# Reading a nanobody interface on valyl-tRNA synthetase

The starting design is a 116-residue nanobody that sets all three CDR loops against valyl-tRNA synthetase from Ectothiorhodospiraceae, of which the sequence here may be a single domain.

Target: MKMTREYGEGQNIITAYGGGGVQVNQVAHHESVVVLPDQLIPQWPVSRVDDLKLEALEPVLALSPEIVLLGTGPTLRWPPREVLYAIRAQGIGLEVMDTSAACRTYNIVMGEGRRVAAVLLIPG

Starting nanobody: QLQLVESGGGLVQAGGSMRLSCAASGSVKYYAMGWHRQAPGKQRELVAAIRATTIKYDDSVKGRFTISRDNTKNTVYLQMNSLKVEDTAVYYCARSPTFLSTPKYWGQGTQVTVSS

Computed backbone of the complex, before any changes:
Amino acid sequence: MKMTREYGEGQNIITAYGGGGVQVNQVAHHESVVVLPDQLIPQWPVSRVDDLKLEALEPVLALSPEIVLLGTGPTLRWPPREVLYAIRAQGIGLEVMDTSAACRTYNIVMGEGRRVAAVLLIPG
Amino acid sequence: QLQLVESGGGLVQAGGSMRLSCAASGSVKYYAMGWHRQAPGKQRELVAAIRATTIKYDDSVKGRFTISRDNTKNTVYLQMNSLKVEDTAVYYCARSPTFLSTPKYWGQGTQVTVSS
């Protein structure tokens, strides 16, 4: 038995952000979420960048993104150095910004045909 | 390499219960974990999957099987109740990045045989 899509076929588009959440294809997320063009990781269990560990990112990196956009919440905050190093050591582009900027950048980069993963932290 | 080791299979009478365990050599917390089964002559099929608080079941096992996990022990469980002869299969544990992605890691399987 293969695991197949059980809902929507198109690419994921971030259609709104603010008010304590992010809307992906008209579905609201009030907890951290990871968005790729063809995959979604809802209820991602890291809400603050200071708590980010590489283990939490392993499923994201396993989806082979070309670039990761890390949205660090309402303001830009840098993740732990070991996380930055580990991602870059794998040859994956990493850009760190606040979550609203990550949402806008995701739609642009995805629209250019690149395999982007937006890791969007939403502090409860 | 991540290793997944299933245990708990065996012979059980119809109507009985059995609990399968899947011990992982790495984290299960951030992944979609699934139980699949393959009956003789059939394709492997997803039975149950869990990620975060979301759980999915095949219609044929809803109400009878329960998937759960212990993130501190890196172990996934399948509680199987009201077993039927049709549940006879090799059961495999799998780890995937998401519900939609193809599992990258599989266990070797554990045989479950339900006798009438």
């Amino acid at each position: 038995m293969k695991m197949t899509r059980e809902y929507g076929e198109g690419q994921n588009i971030i259609t709104a952000y603010g008010g304590g959440g992010v809307q992906v294809n008209q579905v609201a997320h009030h907890e951290s979420v990871v968005v790729l063009p063809d995959q979604l990781i809802p209820q991602w269990p890291v809400s603050r960048v200071d708590d980010l560990k590489l283990e939490a990112l392993e499923p994201v990196l396993a989806l082979s993104p070309e670039i990761v956009l890390l949205g660090t919440g309402p303001t830009l905050r840098w993740p732990p150095r070991e996380v930055l190093y580990a991602i870059r050591a794998q040859g994956i582009g990493l850009e760190v910004m606040d979550t609203s900027a990550a949402c806008r950048t995701y739609n642009i980069v995805m629209g250019e045909g690149r395999r982007v993963a937006a890791v969007l932290l939403i502090p409860g | 390499q991540l290793q997944l080791v299933e245990s708990g299979g065996g012979l059980v009478q119809a109507g009985g219960s059995m609990r399968l365990s899947c011990a992982a050599s790495g984290s299960v917390k951030y992944y979609a974990m699934g139980w699949h089964r393959q009956a003789p002559g059939k394709q492997r099929e997803l039975v149950a999957a869990i990620r975060a608080t979301t759980i999915k079941y095949d219609d044929s096992v809803k109400g009878r099987f329960t998937i759960s996990r212990d993130n501190t022990k890196n172990t996934v469980y399948l509680q199987m109740n009201s077993l039927k002869v049709e549940d006879t299969a090799v059961y495999y544990c799998a780890r995937s990045p998401t519900f939609l992605s193809t599992p990258k890691y599989w266990g070797q399987g554990t045989q479950v045989t339900v006798s009438s």

Numbering runs sequentially along each chain and follows no antibody scheme. Every structure and binding outcome below is computed, and none has been measured.

In CDR1, Tyr30 lies against target Pro45, Glu55, Ala56 and Pro59, while Tyr31 meets target Glu58 and Pro59. In CDR2, Arg51 and Thr53 hydrogen-bond to a target loop at Pro42 and Gln43. In CDR3, Pro97 rests on target Pro59 and Leu63, Thr98 reaches target Gln39, Ile41 and Leu63, and Phe99 and Leu100 touch target Met3 and Arg5, respectively.

Each round mutates the parent, meaning the best design so far.

## Round 1: T53R

Binder Thr53, which hydrogen-bonds to target Gln43, becomes arginine. T53R is a large predicted gain for binding, and the variant becomes the parent.

Arg53 forms a salt bridge with target Glu31, lies along target Gln43 and makes a backbone hydrogen bond with it. The gain probably comes from reaching a negative charge that the short, neutral threonine cannot pair with.

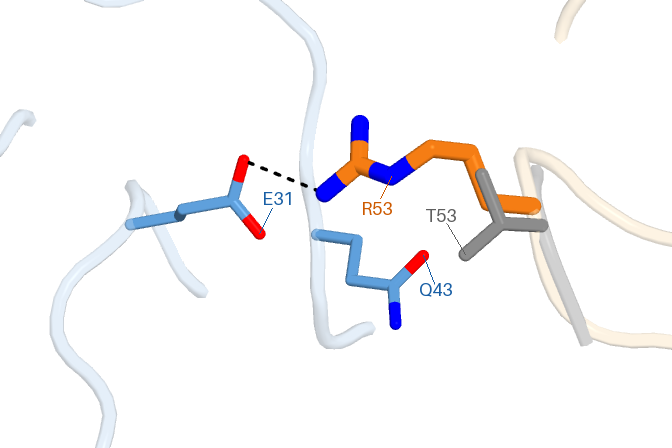
T53R is shown with the old side chain in gray, the new one in orange, and target Glu31 and Gln43 in blue. Here and below, any dashes link polar atoms that lie close in one sampled model; some don't hold up in repeat predictions, and the text doesn't count them.

## Round 2: S101F

Binder Ser101 only grazes target Gln39 and Leu63. Once S101F is introduced, the nanobody is predicted to become a much weaker binder, so the parent stays.

The variant has no reliable pose to explain the loss. A bulky ring may be awkward for CDR3 in this particular sequence context.

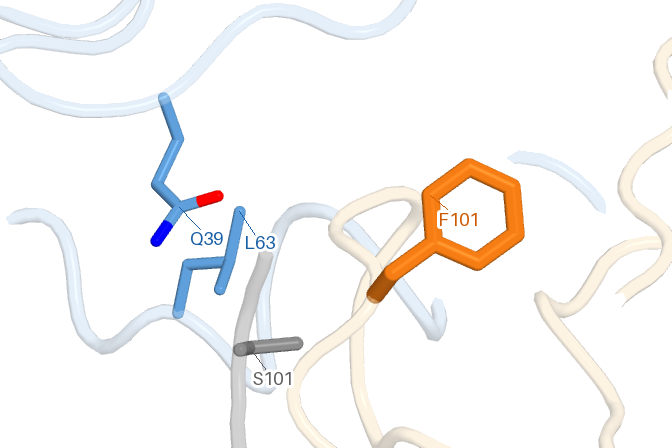
S101F is overlaid on the parent's pose beside target Gln39 and Leu63.

## Round 3: Y31F and P103K

Binder Tyr31 hydrogen-bonds to target Glu58 and rests on Pro59, while binder Pro103 has no lasting target contact. Carrying Y31F and P103K, the nanobody is improved in predicted binding, and both mutations go forward.

Phe31 gives up the hydrogen bond but keeps its ring against target Glu58 and Pro59. Lys103 adds hydrogen bonds to target Ser64 and the backbone of Ala62. These may outweigh the lost bond, though neither mutation can be credited alone.

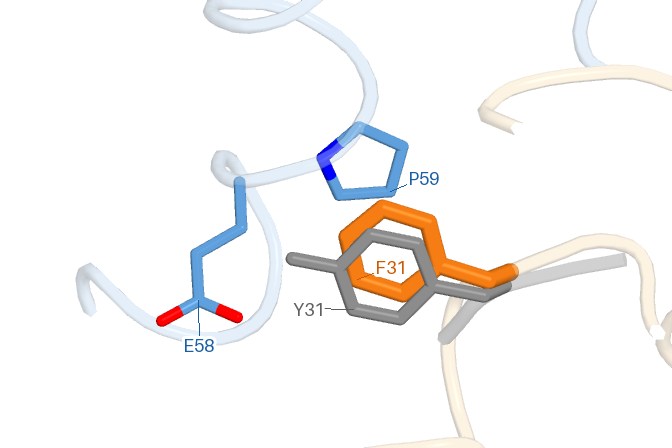
Y31F is shown with target Glu58 and Pro59.

## Round 4: S27H and F31V

Binder Ser27 hydrogen-bonds to target Glu55, and binder Phe31 covers target Glu58 and Pro59. Where S27H and F31V are made, computed affinity falls steeply, and the parent is kept.

No dependable pose emerges. Valine may be too short to cover the helix, and histidine may not fit where serine does, but the effects cannot be separated here.

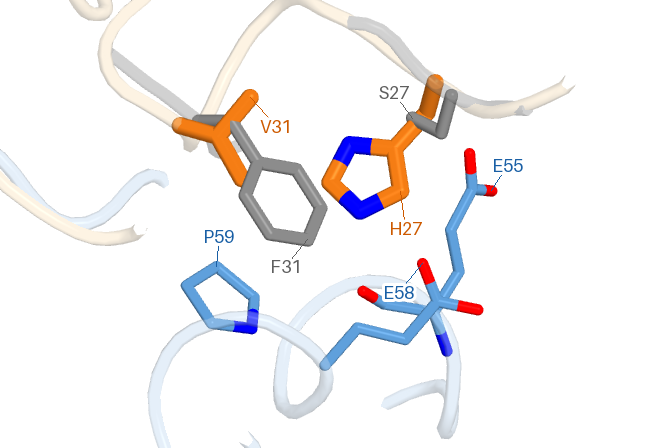
F31V and S27H are overlaid on the parent's pose near target Glu55, Glu58 and Pro59.

## Round 5: S27Y and R53M

These mutations replace binder Ser27, the partner of target Glu55, and binder Arg53, the partner of target Glu31 and Gln43. Against the parent, the variant loses heavily on predicted affinity and is set aside.

It cannot be placed with confidence. Methionine is long but uncharged, so removal of the salt bridge is a plausible cause, as is the added bulk at position 27.

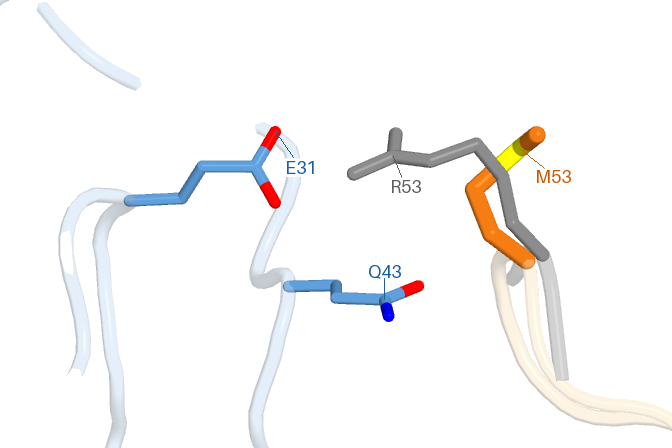
R53M is overlaid on the parent's pose beside target Glu31 and Gln43.

## Round 6: A52T

Binder Ala52 just brushes target Gln43. A52T is predicted to disfavor complex formation, so alanine stays.

Thr52 makes only glancing contact with target Gln43 and Pro45. Binder Pro97 gains contact with target Ala62, but binder Arg53 loses its hold on target Gln43. The branched threonine may nudge CDR2 while contributing little itself.

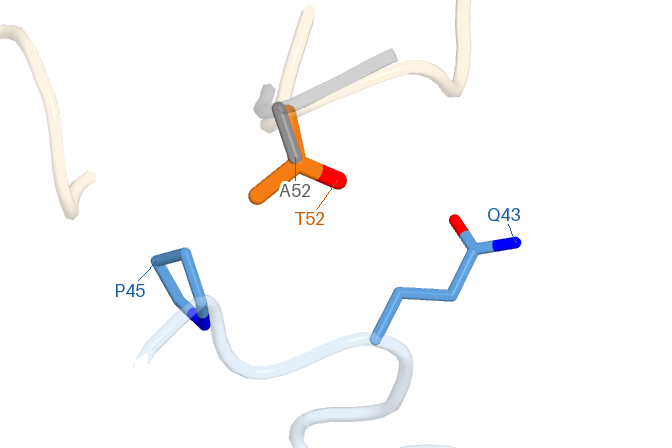
A52T is shown with target Gln43 and Pro45.

## Round 7: Y30M, R51S and L100Q

Binder Tyr30 spans target Pro45 and the nearby helix, binder Arg51 hydrogen-bonds to the backbone of target Pro42, and binder Leu100 now skims target Gln39. Together, the mutations are a large loss for predicted binding, and none is kept.

Met30 touches target Trp44, Pro45, Ala56 and Pro59 but leaves Glu55. Ser51 hardly reaches target Ile41, and Gln100 settles against target Gln39. Binder Thr54 gains a hydrogen bond to target Gln43, while binder Ser27, Arg53 and Lys103 all give up contacts. Losing the ring or the backbone bond could explain the drop.

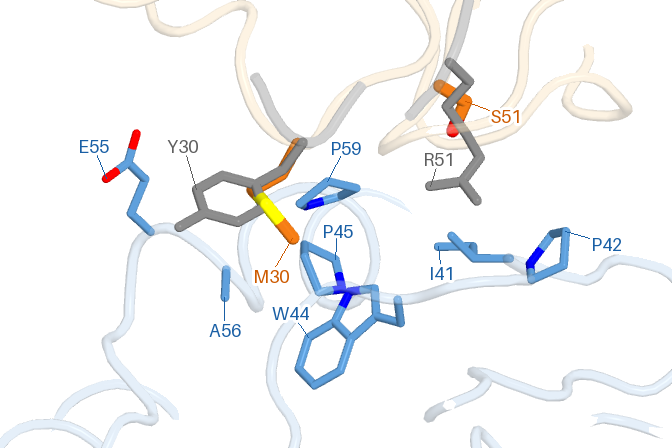
Y30M and R51S are shown with target Ile41, Pro42, Trp44, Pro45, Glu55, Ala56 and Pro59.

## Round 8: P97E

Binder Pro97 sits on target Pro59 and Leu63. With P97E introduced, the nanobody is expected to bind far more weakly, and the parent stands.

Glu97 still touches both residues and adds target Ala62, but binder Lys103 loses its hydrogen bonds to target Ala62 and Ser64. A charge is probably costly on this nonpolar patch, and proline's rigidity may also help shape CDR3.

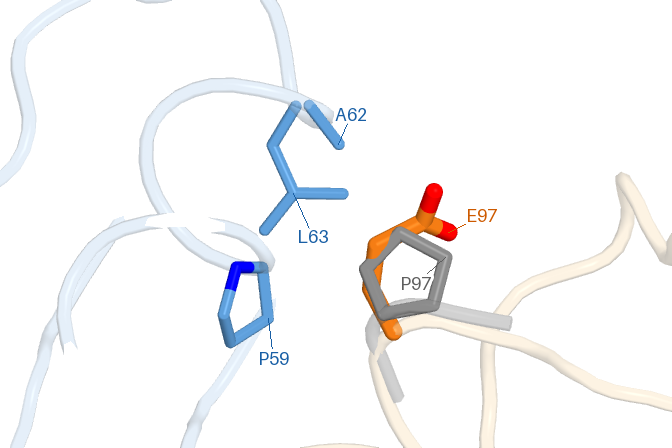
P97E is shown with target Pro59, Ala62 and Leu63.

## Round 9: R53G and P97I

Binder Arg53 pairs with target Glu31, and binder Pro97 contacts target Pro59 and Leu63. Carrying R53G and P97I, the nanobody is severely impaired in modelled binding, so both are dropped.

No convincing pose is found. Glycine cannot form the salt bridge, and both mutations allow more backbone freedom, which may loosen the two loops.

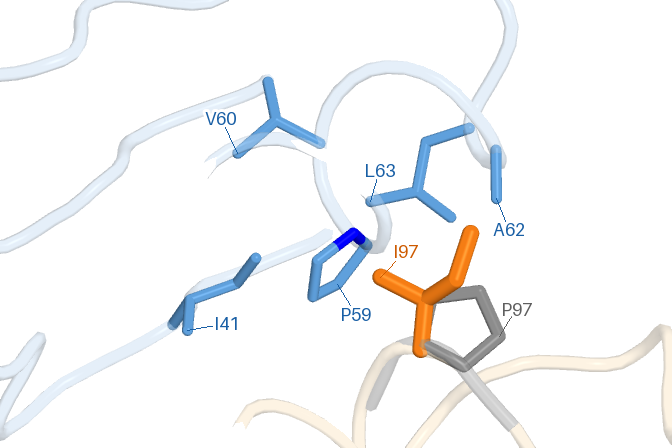
P97I is overlaid on the parent's pose among target Ile41, Pro59, Val60, Ala62 and Leu63.

## Round 10: Y30M, F31Y and K103F

Binder Tyr30 and Phe31 both touch target Pro59, while binder Lys103 bonds to target Ala62 and Ser64. Where all three mutations are made, predicted affinity drops sharply, and the parent is retained.

The variant's placement is uncertain. Tyrosine at position 31 is compatible with the starting pose, so suspicion falls more on losing the Tyr30 ring or the lysine's hydrogen bonds.

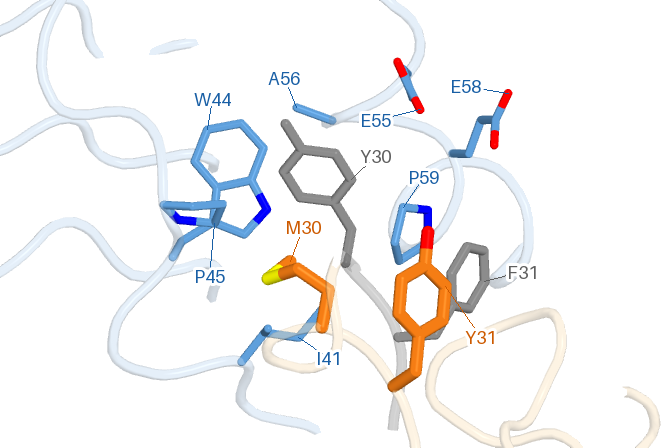
Y30M and F31Y are shown with target Ile41, Trp44, Pro45, Glu55, Ala56, Glu58 and Pro59.

## Round 11: T98M

Binder Thr98 hydrogen-bonds to target Gln39 and nestles against it and Ile41. The T98M variant loses to the parent by a wide margin on computed affinity and is discarded.

Met98 touches target Gln39 and Leu63 without the hydrogen bond. The nanobody shifts, and its Arg53 lets go of target Gln43. This site on the target strand seems to suit a compact side chain with a hydroxyl.

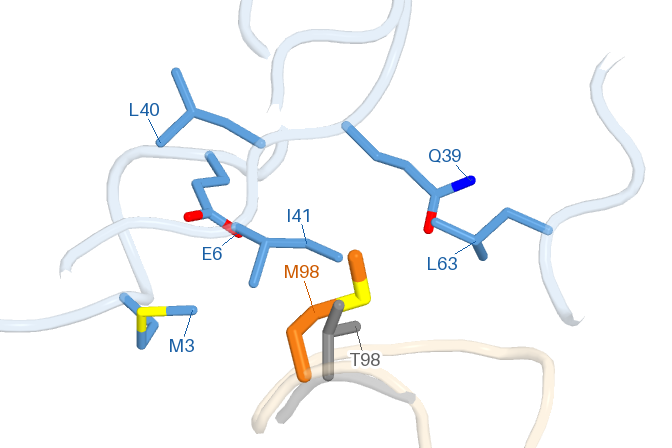
T98M is shown with target Met3, Glu6, Gln39, Leu40, Ile41 and Leu63.

## Round 12: F31I

Binder Phe31 lies over target Glu58 and Pro59. F31I is predicted to strongly disfavor complex formation, so phenylalanine stays.

There is no trustworthy pose, but this single mutation suggests that hydrophobicity alone is insufficient. A flat aromatic face can stack on a proline ring in a way that branched isoleucine cannot.

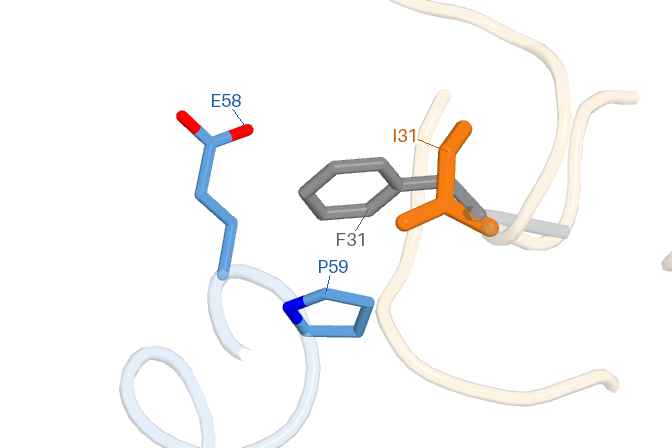
F31I is overlaid on the parent's pose beside target Glu58 and Pro59.

## Round 13: R51L, P97F and K103M

Binder Arg51 bonds to target Pro42, binder Pro97 rests on target Pro59 and Leu63, and binder Lys103 bonds to target Ala62 and Ser64. The combination is a major predicted loss for binding and goes no further.

The complex cannot be modelled reliably. Leucine and methionine lack side-chain hydrogen-bond donors, and phenylalanine may crowd the helix. Any of these could contribute.

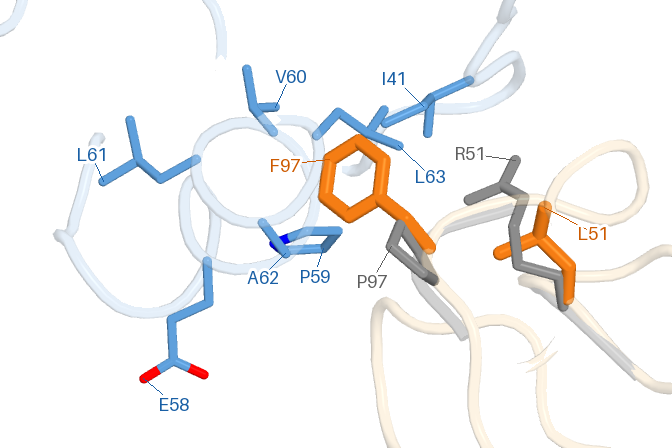
P97F and R51L are overlaid on the parent's pose near target Ile41 and Glu58 through Leu63.

## Round 14: F31W, L100Y and S101F

Binder Phe31 covers target Glu58 and Pro59. Binder Leu100 and Ser101 lightly touch target Gln39, with the serine also grazing target Leu63. Once these mutations are introduced, the nanobody becomes a tighter predicted binder and takes over as parent.

Trp31 keeps the earlier contacts and extends to target Ala62, while Tyr100 and Phe101 make no persistent target contact. Binder Thr54 takes over from Arg53 in bonding to target Gln43, and binder Lys103 loses its bond to target Ala62.

The broader ring is a plausible source of the gain, but it is not tested alone. S101F, so costly in round 2, is accommodated here for reasons the contacts do not reveal.

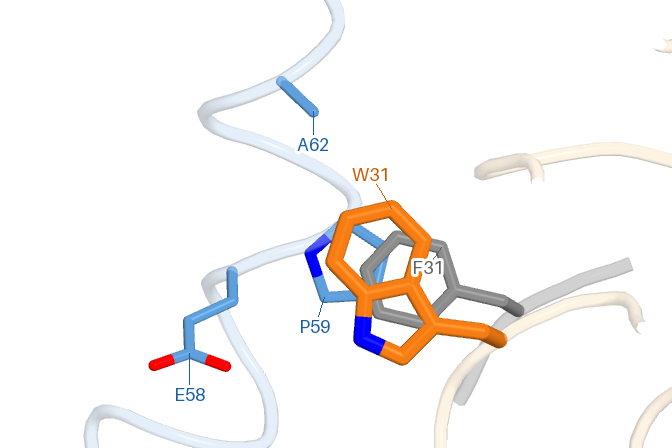
F31W is shown with target Glu58, Pro59 and Ala62.

## Round 15: W31T

Binder Trp31 stretches across target Glu58, Pro59 and Ala62. Carrying W31T, the nanobody is greatly impaired in predicted binding, and tryptophan is kept.

No clear pose results. Threonine, like valine and isoleucine, branches near the backbone and has no ring, which supports the inference that this helix favors an aromatic partner.

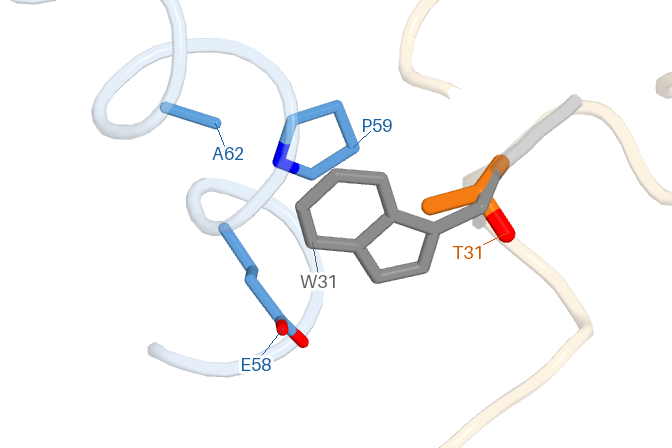
W31T is shown with target Glu58, Pro59 and Ala62.

## Round 16: Y30V and T54V

Binder Tyr30 touches target Pro45, Glu55, Ala56 and Pro59, and binder Thr54 hydrogen-bonds to target Gln43. Where Y30V and T54V are made, modelled affinity falls a long way, and the parent remains.

Val30 keeps the helix contacts but no longer reaches target Pro45. Val54 has threonine's shape without its hydroxyl and scarcely meets target Gln43. Both changes appear to loosen the grip on the same target loop, though their shares are unknown.

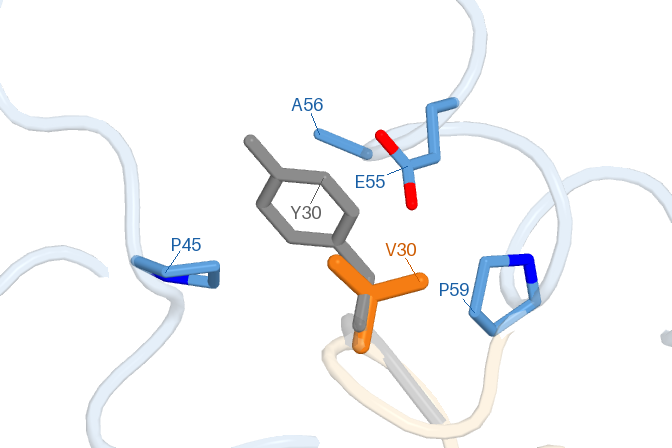
Y30V is shown with target Pro45, Glu55, Ala56 and Pro59.

## The resulting design

The best design is the round 14 variant, which differs from the start by Y31W, T53R, L100Y, S101F and P103K. It is predicted to bind far better than the start, with a confidently modelled interface.

Final nanobody: QLQLVESGGGLVQAGGSMRLSCAASGSVKYWAMGWHRQAPGKQRELVAAIRARTIKYDDSVKGRFTISRDNTKNTVYLQMNSLKVEDTAVYYCARSPTFYFTKKYWGQGTQVTVSS

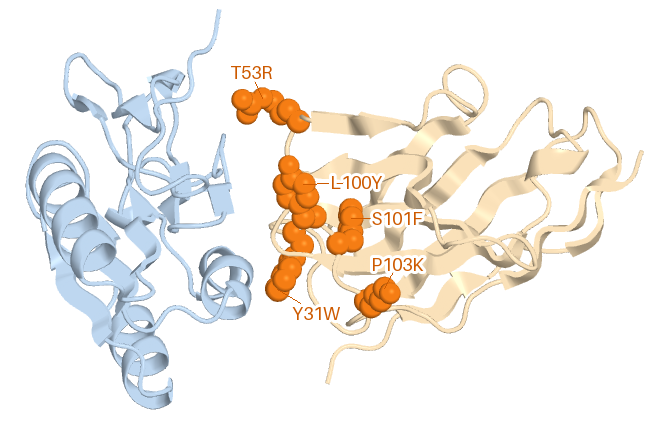
The final complex is shown with the target in pale blue, the binder in pale orange, and side chains that differ from the start as orange spheres.

## What this target wants

On the helical surface around target Pro59, the predictions favor rings. Binder Tyr30 bridges to target Pro45, position 31 suits an aromatic residue (tryptophan in the best design), and compact Pro97 covers target Pro59 and Leu63.

Around that patch, they favor polar partners. Binder Arg53, paired with target Glu31, and Thr98, bonded to target Gln39, have support from single mutations. Binder Ser27, Arg51 and Thr54 hydrogen-bond to target Glu55, Pro42 and Gln43, respectively, but they, like binder Lys103, are tested only in combinations. Binder positions 100 and 101 contribute little direct contact.

The predictions argue against small or branched aliphatic replacements at binder position 31, negative charge at 97, a long nonpolar chain at 98 and added branching at 52. With less certainty, they also discourage removing the ring at 30 or the polar side chains that surround the helix contact.